The starting design is a 123-residue nanobody directed against hydroxyisourate hydrolase from Pseudomonadota. It lies against the target's strands and neighbouring loops, using all three complementarity-determining regions (CDRs) and part of its framework. Structures are modelled throughout, and every verdict on binding comes from a prediction, not a measurement.

Target sequence: MPGISVHVVDVSRGLPARGMRVEVTRIEPDGTRRRVGGGEIGDGGLLDDGALGRGDGVIAGLYEVELAVGDWFRAQGVDVGQPAFQESIVYRFGHAVPAEHVHLPIKLSPWGVSVWRGH

Starting binder sequence: QVQLQESGGGLVQAGGSLRLSCTTSGLTFSNSVMSWFRQAPGEEREFVGAIGVNGDFTDYADSVKGRFTISRDNAKNTFYLQMNSLKTEDTAVYYCAAFDLELFFDDDDDWYWGQGTQVTVSS

Modelled complex:
């Protein structure tokens, strides 16, 4: 089903980032932000939002995914400070063809992040 | 070809113990995240726990914390679930699952799954 999926792994510990909060918004041409999905990263490291994964509310446009990285690492017992170097990660991407699924695999550690479009 | 095979399931009385094993082939075990999941009839598959690639870090579902222990033996390409103080609600098919951190970027399901092994806890 065409939609948007997000998969987050903490590579510093080799674990899915289970419980990390994620928001997905669409940026309208006038700058207005519309929440289209979000929730927590689920047990397998995938964002727990089946509706978003099936494309509910997904139209062509600009999108951002925001990950609450600092809060998550602190909840894991990792001393990342306040604010953390990566307190949140915001990744803006375009979704021009709604019939094509966008998968975002995200590898992160307290000090770095790697995001690109998956296949 | 990646293969995961669970063993050690069976019938056990409440309060008892079982140890499940998951043997693997065709993946780089030392670079793979390993997890246990379970599924009771009519329920969604439920996370039990995970262990990181070098075994230093674990994560457990609240329902099993303190009763279940996950471990790995990289020399034997084997992943274990020690289940103690079993309850009837632990009755399920248990699955081992893995993904390779270097192959994480495909949009296919990154997880490889075993066939499952039945655990039945009787009162």
């Amino acid at each position: 089903m065409p939609g948007i999926s997000v998969h987050v792994v903490d590579v510093s510990r080799g674990l899915p980032a289970r419980g990390m909060r994620v928001e997905v918004t669409r940026i309208e041409p006038d700058g207005t932000r519309r929440r289209v999905g979000g929730g927590e990263i689920g047990d397998g490291g995938l964002l727990d939002d089946g509706a978003l994964g099936r494309g509910d509310g997904v139209i062509a446009g600009l999108y951002e995914v925001e990950l609450a990285v600092g809060d998550w690492f602190r909840a894991q017992g990792v001393d990342v400070g306040q604010p953390a170097f990566q307190e949140s990660i915001v990744y803006r991407f375009g979704h021009a063809v709604p019939a094509e699924h966008v998968h975002l695999p995200i590898k992160l550690s307290p000090w770095g992040v790697s995001v690109w479009r998956g296949h | 070809q990646v293969q995961l095979q669970e063993s050690g399931g069976g019938l056990v009385q409440a309060g008892g113990s079982l140890r499940l094993s998951c043997t693997t082939s065709g993946l780089t075990f030392s670079n793979s995240v390993m997890s246990w999941f379970r599924q009771a009839p009519g329920e969604e598959r439920e996370f039990v726990g995970a262990i990181g690639v070098n075994g230093d870090f674990t994560d457990y579902a609240d329902s099993v914390k303190g009763r279940f222990t996950i471990s790995r033996d990289n020399a034997k390409n084997t992943f274990y679930l020690q289940m103690n103080s079993l309850k009837t609600e632990d009755t399920a098919v248990y699955y081992c699952a893995a993904f390779d951190l270097e192959l994480f970027f495909d949009d296919d399901d990154d997880w490889y799954w075993g066939q499952g092994t039945q655990v039945t806890v009787s009162s």

Numbering is sequential along each chain, not an antibody scheme. From CDR1, V33 rests on target G14 and P16. In CDR2, F57 lies against target R13 and D59 forms a salt bridge with target R18. Framework residues F37 and F47 meet target D43, while F47 and Y60 also engage R18. CDR3 supplies a row of aromatics: F99 on target V9 and P16, F104 on H7, V9 and P105 through K107, F105 on P105, K107 and W116, and W111 on P16 and G44. Each trial mutates the current lead, initially this design.

The first trial is D106→L/D110→R, and predicted affinity falls sharply relative to the current lead. In CDR3, D106 only grazes target H103, but D110 packs against target H7 and hydrogen-bonds to it. The variant has no reliable pose, so its contacts are unknown. A long, positive arginine may be a poor partner for that histidine, though the leucine could also be responsible.

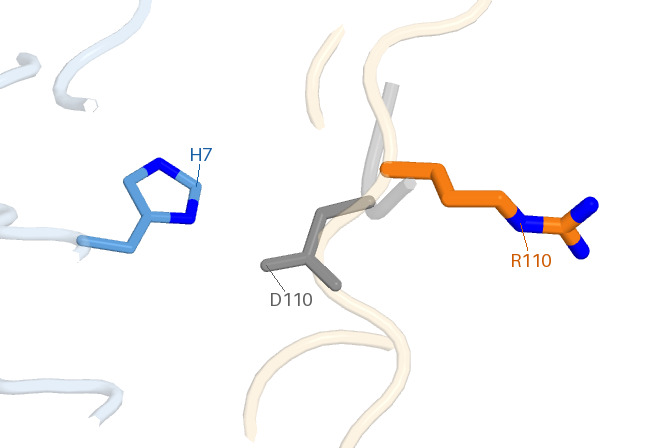
D110→R near target H7, with the old side chain in gray, the new one in orange and target residues in blue. Each close-up shows one of several predicted models, with close polar atoms joined by dashes; only those that persist from model to model count as bonds in the text.

For F105→S, predicted binding is about steady. The CDR3 phenylalanine covers target P105, K107 and W116, whereas the serine makes no lasting contact. Binder F104 now reaches W116, which may make up for the loss. The mutation is not kept, but it suggests that a well-packed ring can still be dispensable.

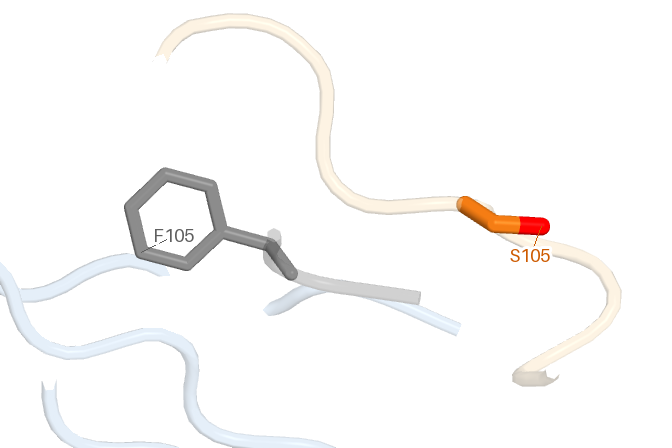
F105→S, with the old binder laid onto the new pose and no target residue close enough to be drawn.

With D59→S, the binder is expected to bind far less tightly. The CDR2 aspartate pairs with target R18, and without it the model finds no dependable placement. Serine is short and uncharged, so the lost salt bridge is the likely cause.

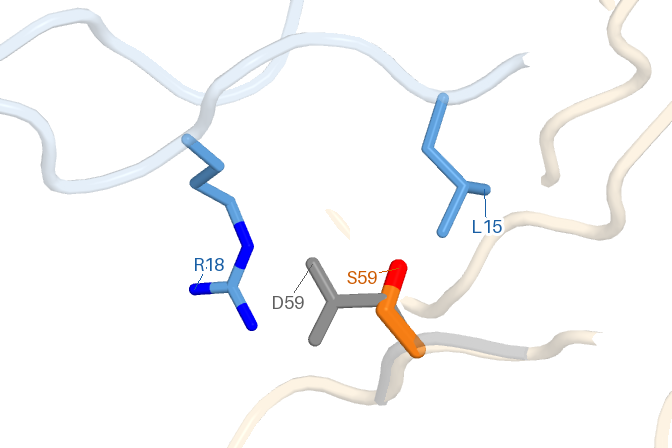
D59→S beside target L15 and R18, with the variant laid onto the earlier pose.

In this binder, A50→V/W111→T greatly reduces predicted binding. A50 in CDR2 brushes target L15, while W111 lies on target P16 and G44 and hydrogen-bonds to the G44 backbone. No convincing complex emerges. Threonine is unlikely to replace the broad indole ring, but this pair cannot show which mutation does the damage.

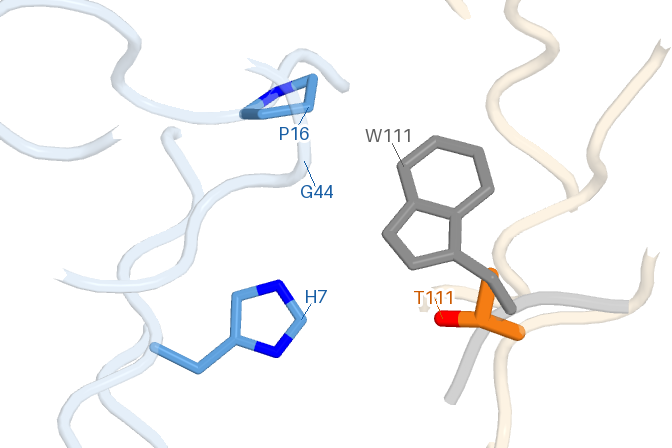
W111→T near target H7, P16 and G44, with the variant laid onto the earlier pose.

Introduce F57→V/D107→Y and the model gives a decline in binding. In the current lead, F57 lies along target R13 and D107 of CDR3 touches target H103, but the variant's placement is uncertain. Valine removes an aromatic face that suits arginine, and tyrosine adds bulk near a histidine. Either could matter.

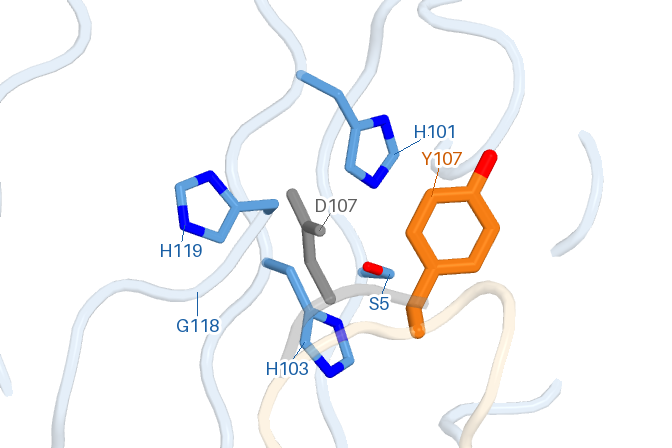
D107→Y among target S5, H101, H103, G118 and H119.

Following V33→F, computed affinity drops steeply. The valine sits against target G14 and P16, and the phenylalanine variant yields no trustworthy pose. A target glycine lets the binder come close to its backbone, probably leaving too little room for a rigid ring.

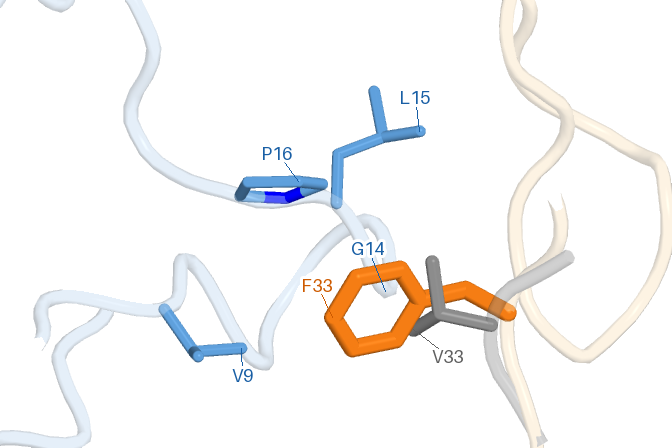
V33→F beside target V9, G14, L15 and P16.

For G52→L, modelled binding is much lower. This CDR2 glycine skims target R13, G14 and L15, and with leucine the binder has no clear placement. Light contact need not mean spare room: glycine may be what allows the two chains to approach so closely.

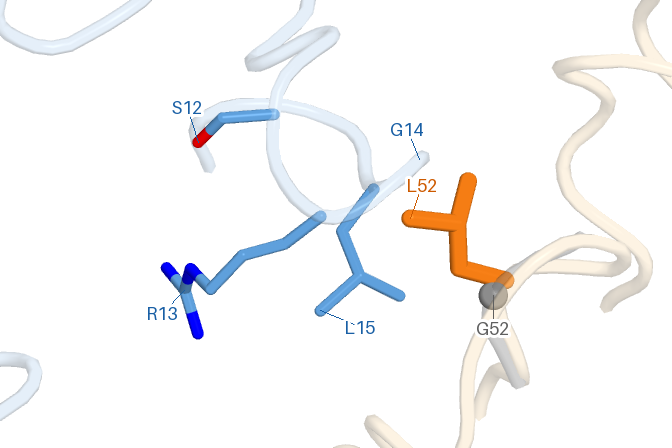
G52→L near target S12, R13, G14 and L15, with the variant laid onto the earlier pose.

With D108→F/D110→N, the binder is expected to bind less tightly. D108 in CDR3 has no persistent target contact, while D110 hydrogen-bonds to target H7. The pair removes two negative charges and adds a hydrophobic ring, but with no reliable pose the effects cannot be separated.

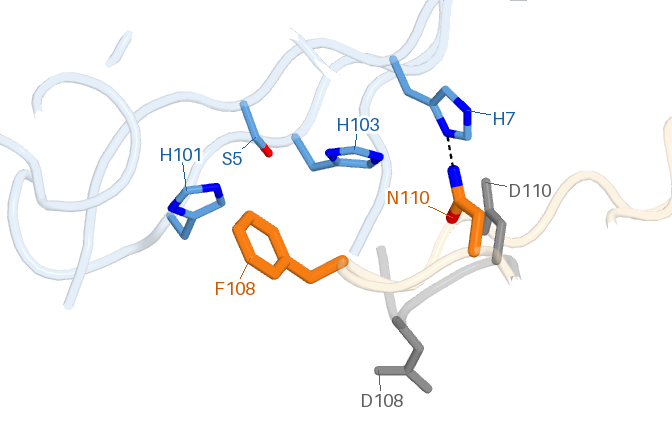
D108→F/D110→N near target S5, H7, H101 and H103.

Taken alone, F57→T reduces predicted binding, and the complex becomes uncertain. Like the valine tried earlier, threonine is small and branched. Both results fit the idea that target R13 favors a flat ring, which can lie along its side chain and form a cation–π interaction.

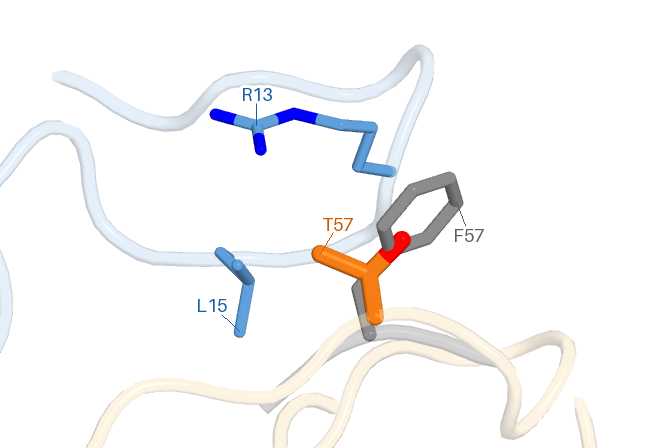
F57→T beside target R13 and L15.

Introduce D59→Y/F105→L and the prediction is a large decline in binding. The pair gives up the salt bridge to target R18 and the ring over target P105, K107 and W116, leaving no credible pose. Since serine is tolerated at binder position 105 but not at 59, the missing aspartate is the stronger suspect.

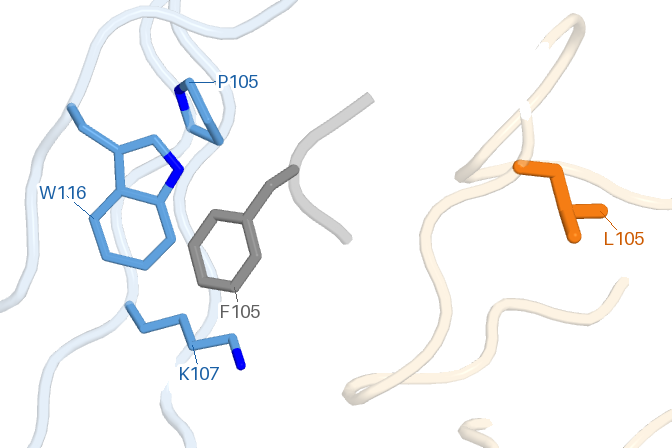
F105→L near target P105, K107 and W116, with the variant laid onto the earlier pose.

Predicted affinity after A50→V alone decreases greatly. The alanine only just reaches target L15, yet two more methyl groups leave the model unable to place the binder, suggesting a tight space. This mutation could therefore account for the earlier A50→V/W111→T result, so the importance of W111 remains unsettled.

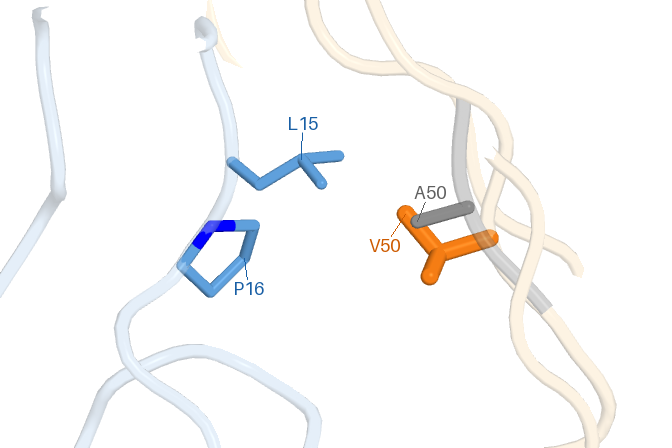
A50→V beside target L15 and P16.

For A50→W, computed binding is far lower. The light touch on target L15 again gives way to an uncertain complex. Valine and tryptophan differ greatly in shape, so their shared outcome points to a limit on size.

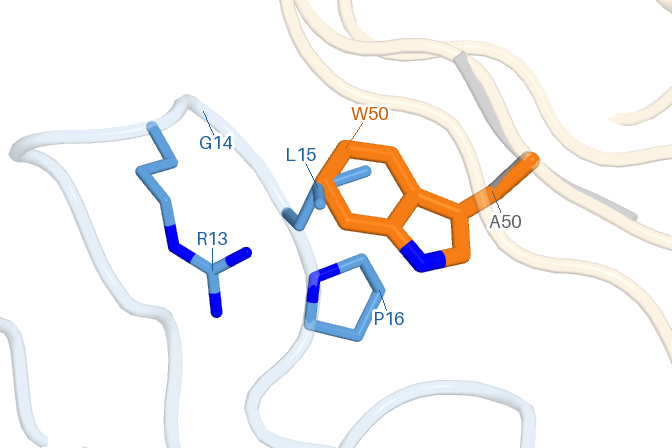
A50→W near target R13, G14, L15 and P16, with the variant laid onto the earlier pose.

With V53→P, the binder is expected to bind more tightly. The CDR2 valine merely grazes target R13 and G14, whereas the proline settles against G14. Its compact ring suits an exposed stretch of backbone, and it may also stiffen the loop in a useful shape. This variant becomes the current lead.

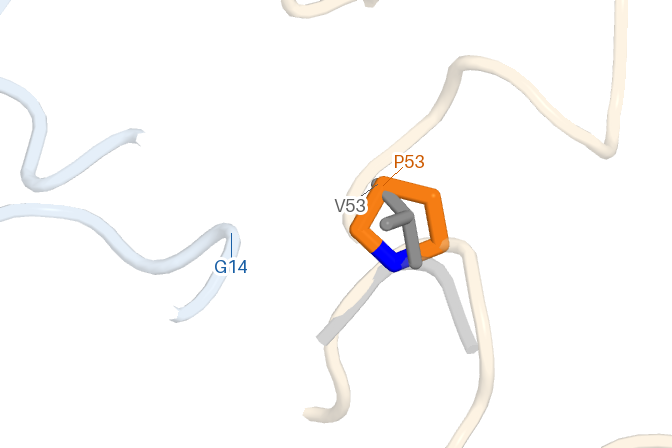
V53→P beside target G14.

In this binder, D108→P leaves predicted binding essentially unaltered. The aspartate brushes target L46 in the current lead, and the proline packs against it more fully. That nonpolar contact brings no evident benefit, so the mutation is not carried forward.

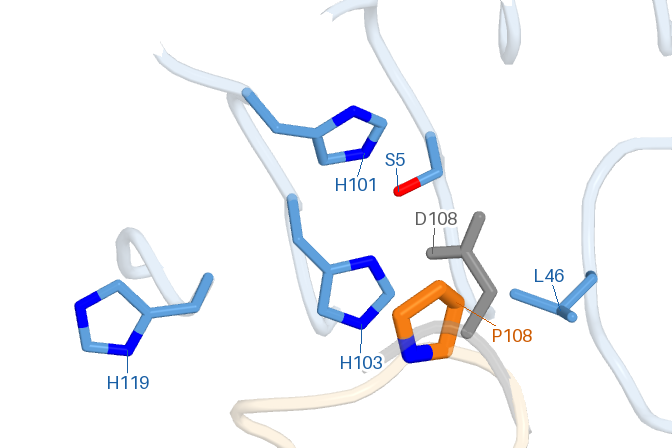
D108→P among target S5, L46, H101, H103 and H119.

Introduce F105→G/D110→E and the modelled result is an improvement in binding. By now F105 only skims target G118 and H119, and the glycine lightly touches target P105 and W116 instead. E110 gives up the aspartate's hydrogen bond to target H7 and has no stable contact, but binder D109 steps in, hydrogen-bonding to both H7 and H103. Binder L101 loses its backbone hydrogen bond to target K107. CDR3 appears to rearrange, perhaps helped by glycine's flexibility, although neither mutation can be credited alone. Both join V53→P in the current lead.

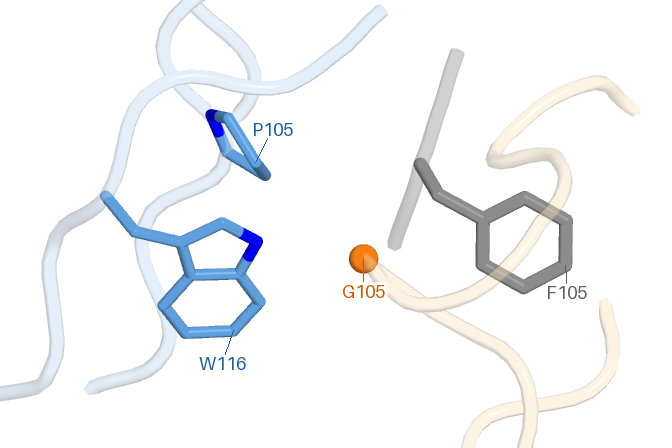
F105→G near target P105 and W116, with the old binder laid onto the new pose.

Following G52→T, predicted affinity decreases sharply. The glycine still lies close to target R13, G14 and L15, and the threonine variant cannot be placed with confidence. A modest polar side chain thus fares as badly as leucine, suggesting that this position needs glycine's small size or its backbone freedom.

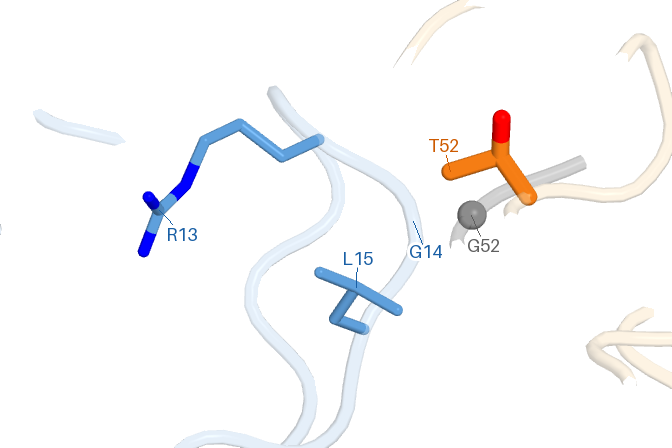
G52→T beside target R13, G14 and L15.

For F104→N, predicted binding is lower. The phenylalanine spans target H7, V9, P105, I106 and K107, while the asparagine holds no consistent contact. Binder L101 regains its hydrogen bond to K107, but that does not compensate. A small polar amide seems unable to cover this largely nonpolar strand surface.

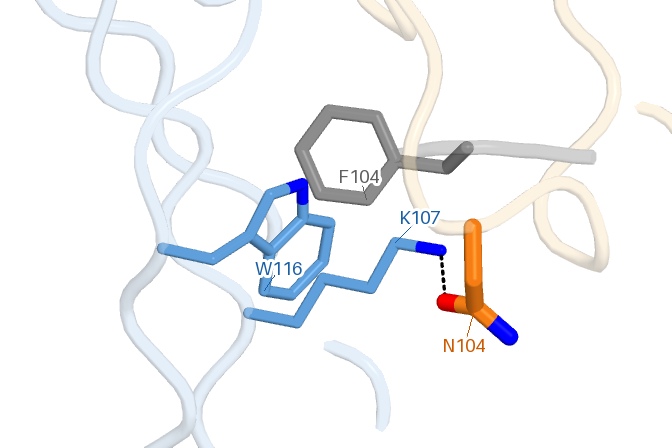
F104→N near target K107 and W116, with the old binder laid onto the new pose.

With V33→I, the binder is expected to bind more tightly. In the current lead, the valine makes only light contact with target G14, L15 and P16. Isoleucine packs against this whole stretch, although binder L101 loses its contact with G14. One extra carbon plausibly fills a gap too small for phenylalanine, and the mutation is kept.

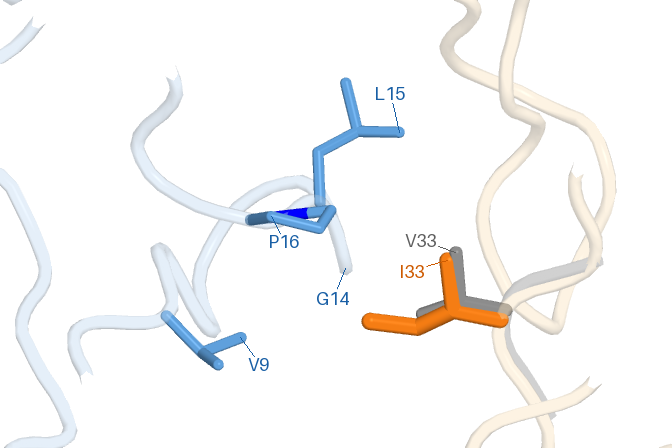
V33→I beside target V9, G14, L15 and P16.

The best design overall carries V33→I/V53→P/F105→G/D110→E. It is predicted to bind far better than the starting design, and its interface is modelled with confidence.

Final binder sequence: QVQLQESGGGLVQAGGSLRLSCTTSGLTFSNSIMSWFRQAPGEEREFVGAIGPNGDFTDYADSVKGRFTISRDNAKNTFYLQMNSLKTEDTAVYYCAAFDLELFGDDDDEWYWGQGTQVTVSS

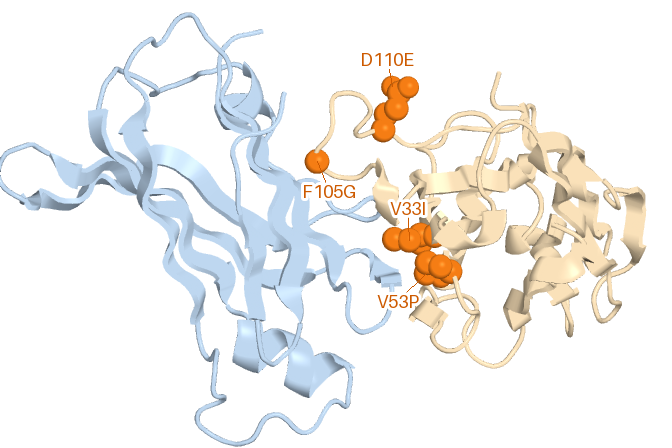
The final complex, with the target in pale blue, the binder in pale orange and the side chains that differ from the start as orange spheres.

The predictions favor a close fit along target R13 through P16. On the binder, that means isoleucine at 33, proline at 53 and an aromatic ring at 57, with alanine kept at 50 and glycine at 52. They also favor a negative charge at 59 opposite target R18, and phenylalanine at 104 across target H7, V9 and P105 through K107.

The final model also has binder D109 hydrogen-bonding to target H7 and H103, and G105 making a backbone hydrogen bond to target W116, so position 105 appears not to need a large side chain. Binder W111, F37, F47 and Y60 keep their contacts around target P16, R18, D43 and G44, though none is tested alone. The changes the predictions most clearly discourage are added bulk at binder positions 50 and 52, a phenyl ring at 33, loss of the charge at 59, and small polar replacements for the rings at 57 and 104.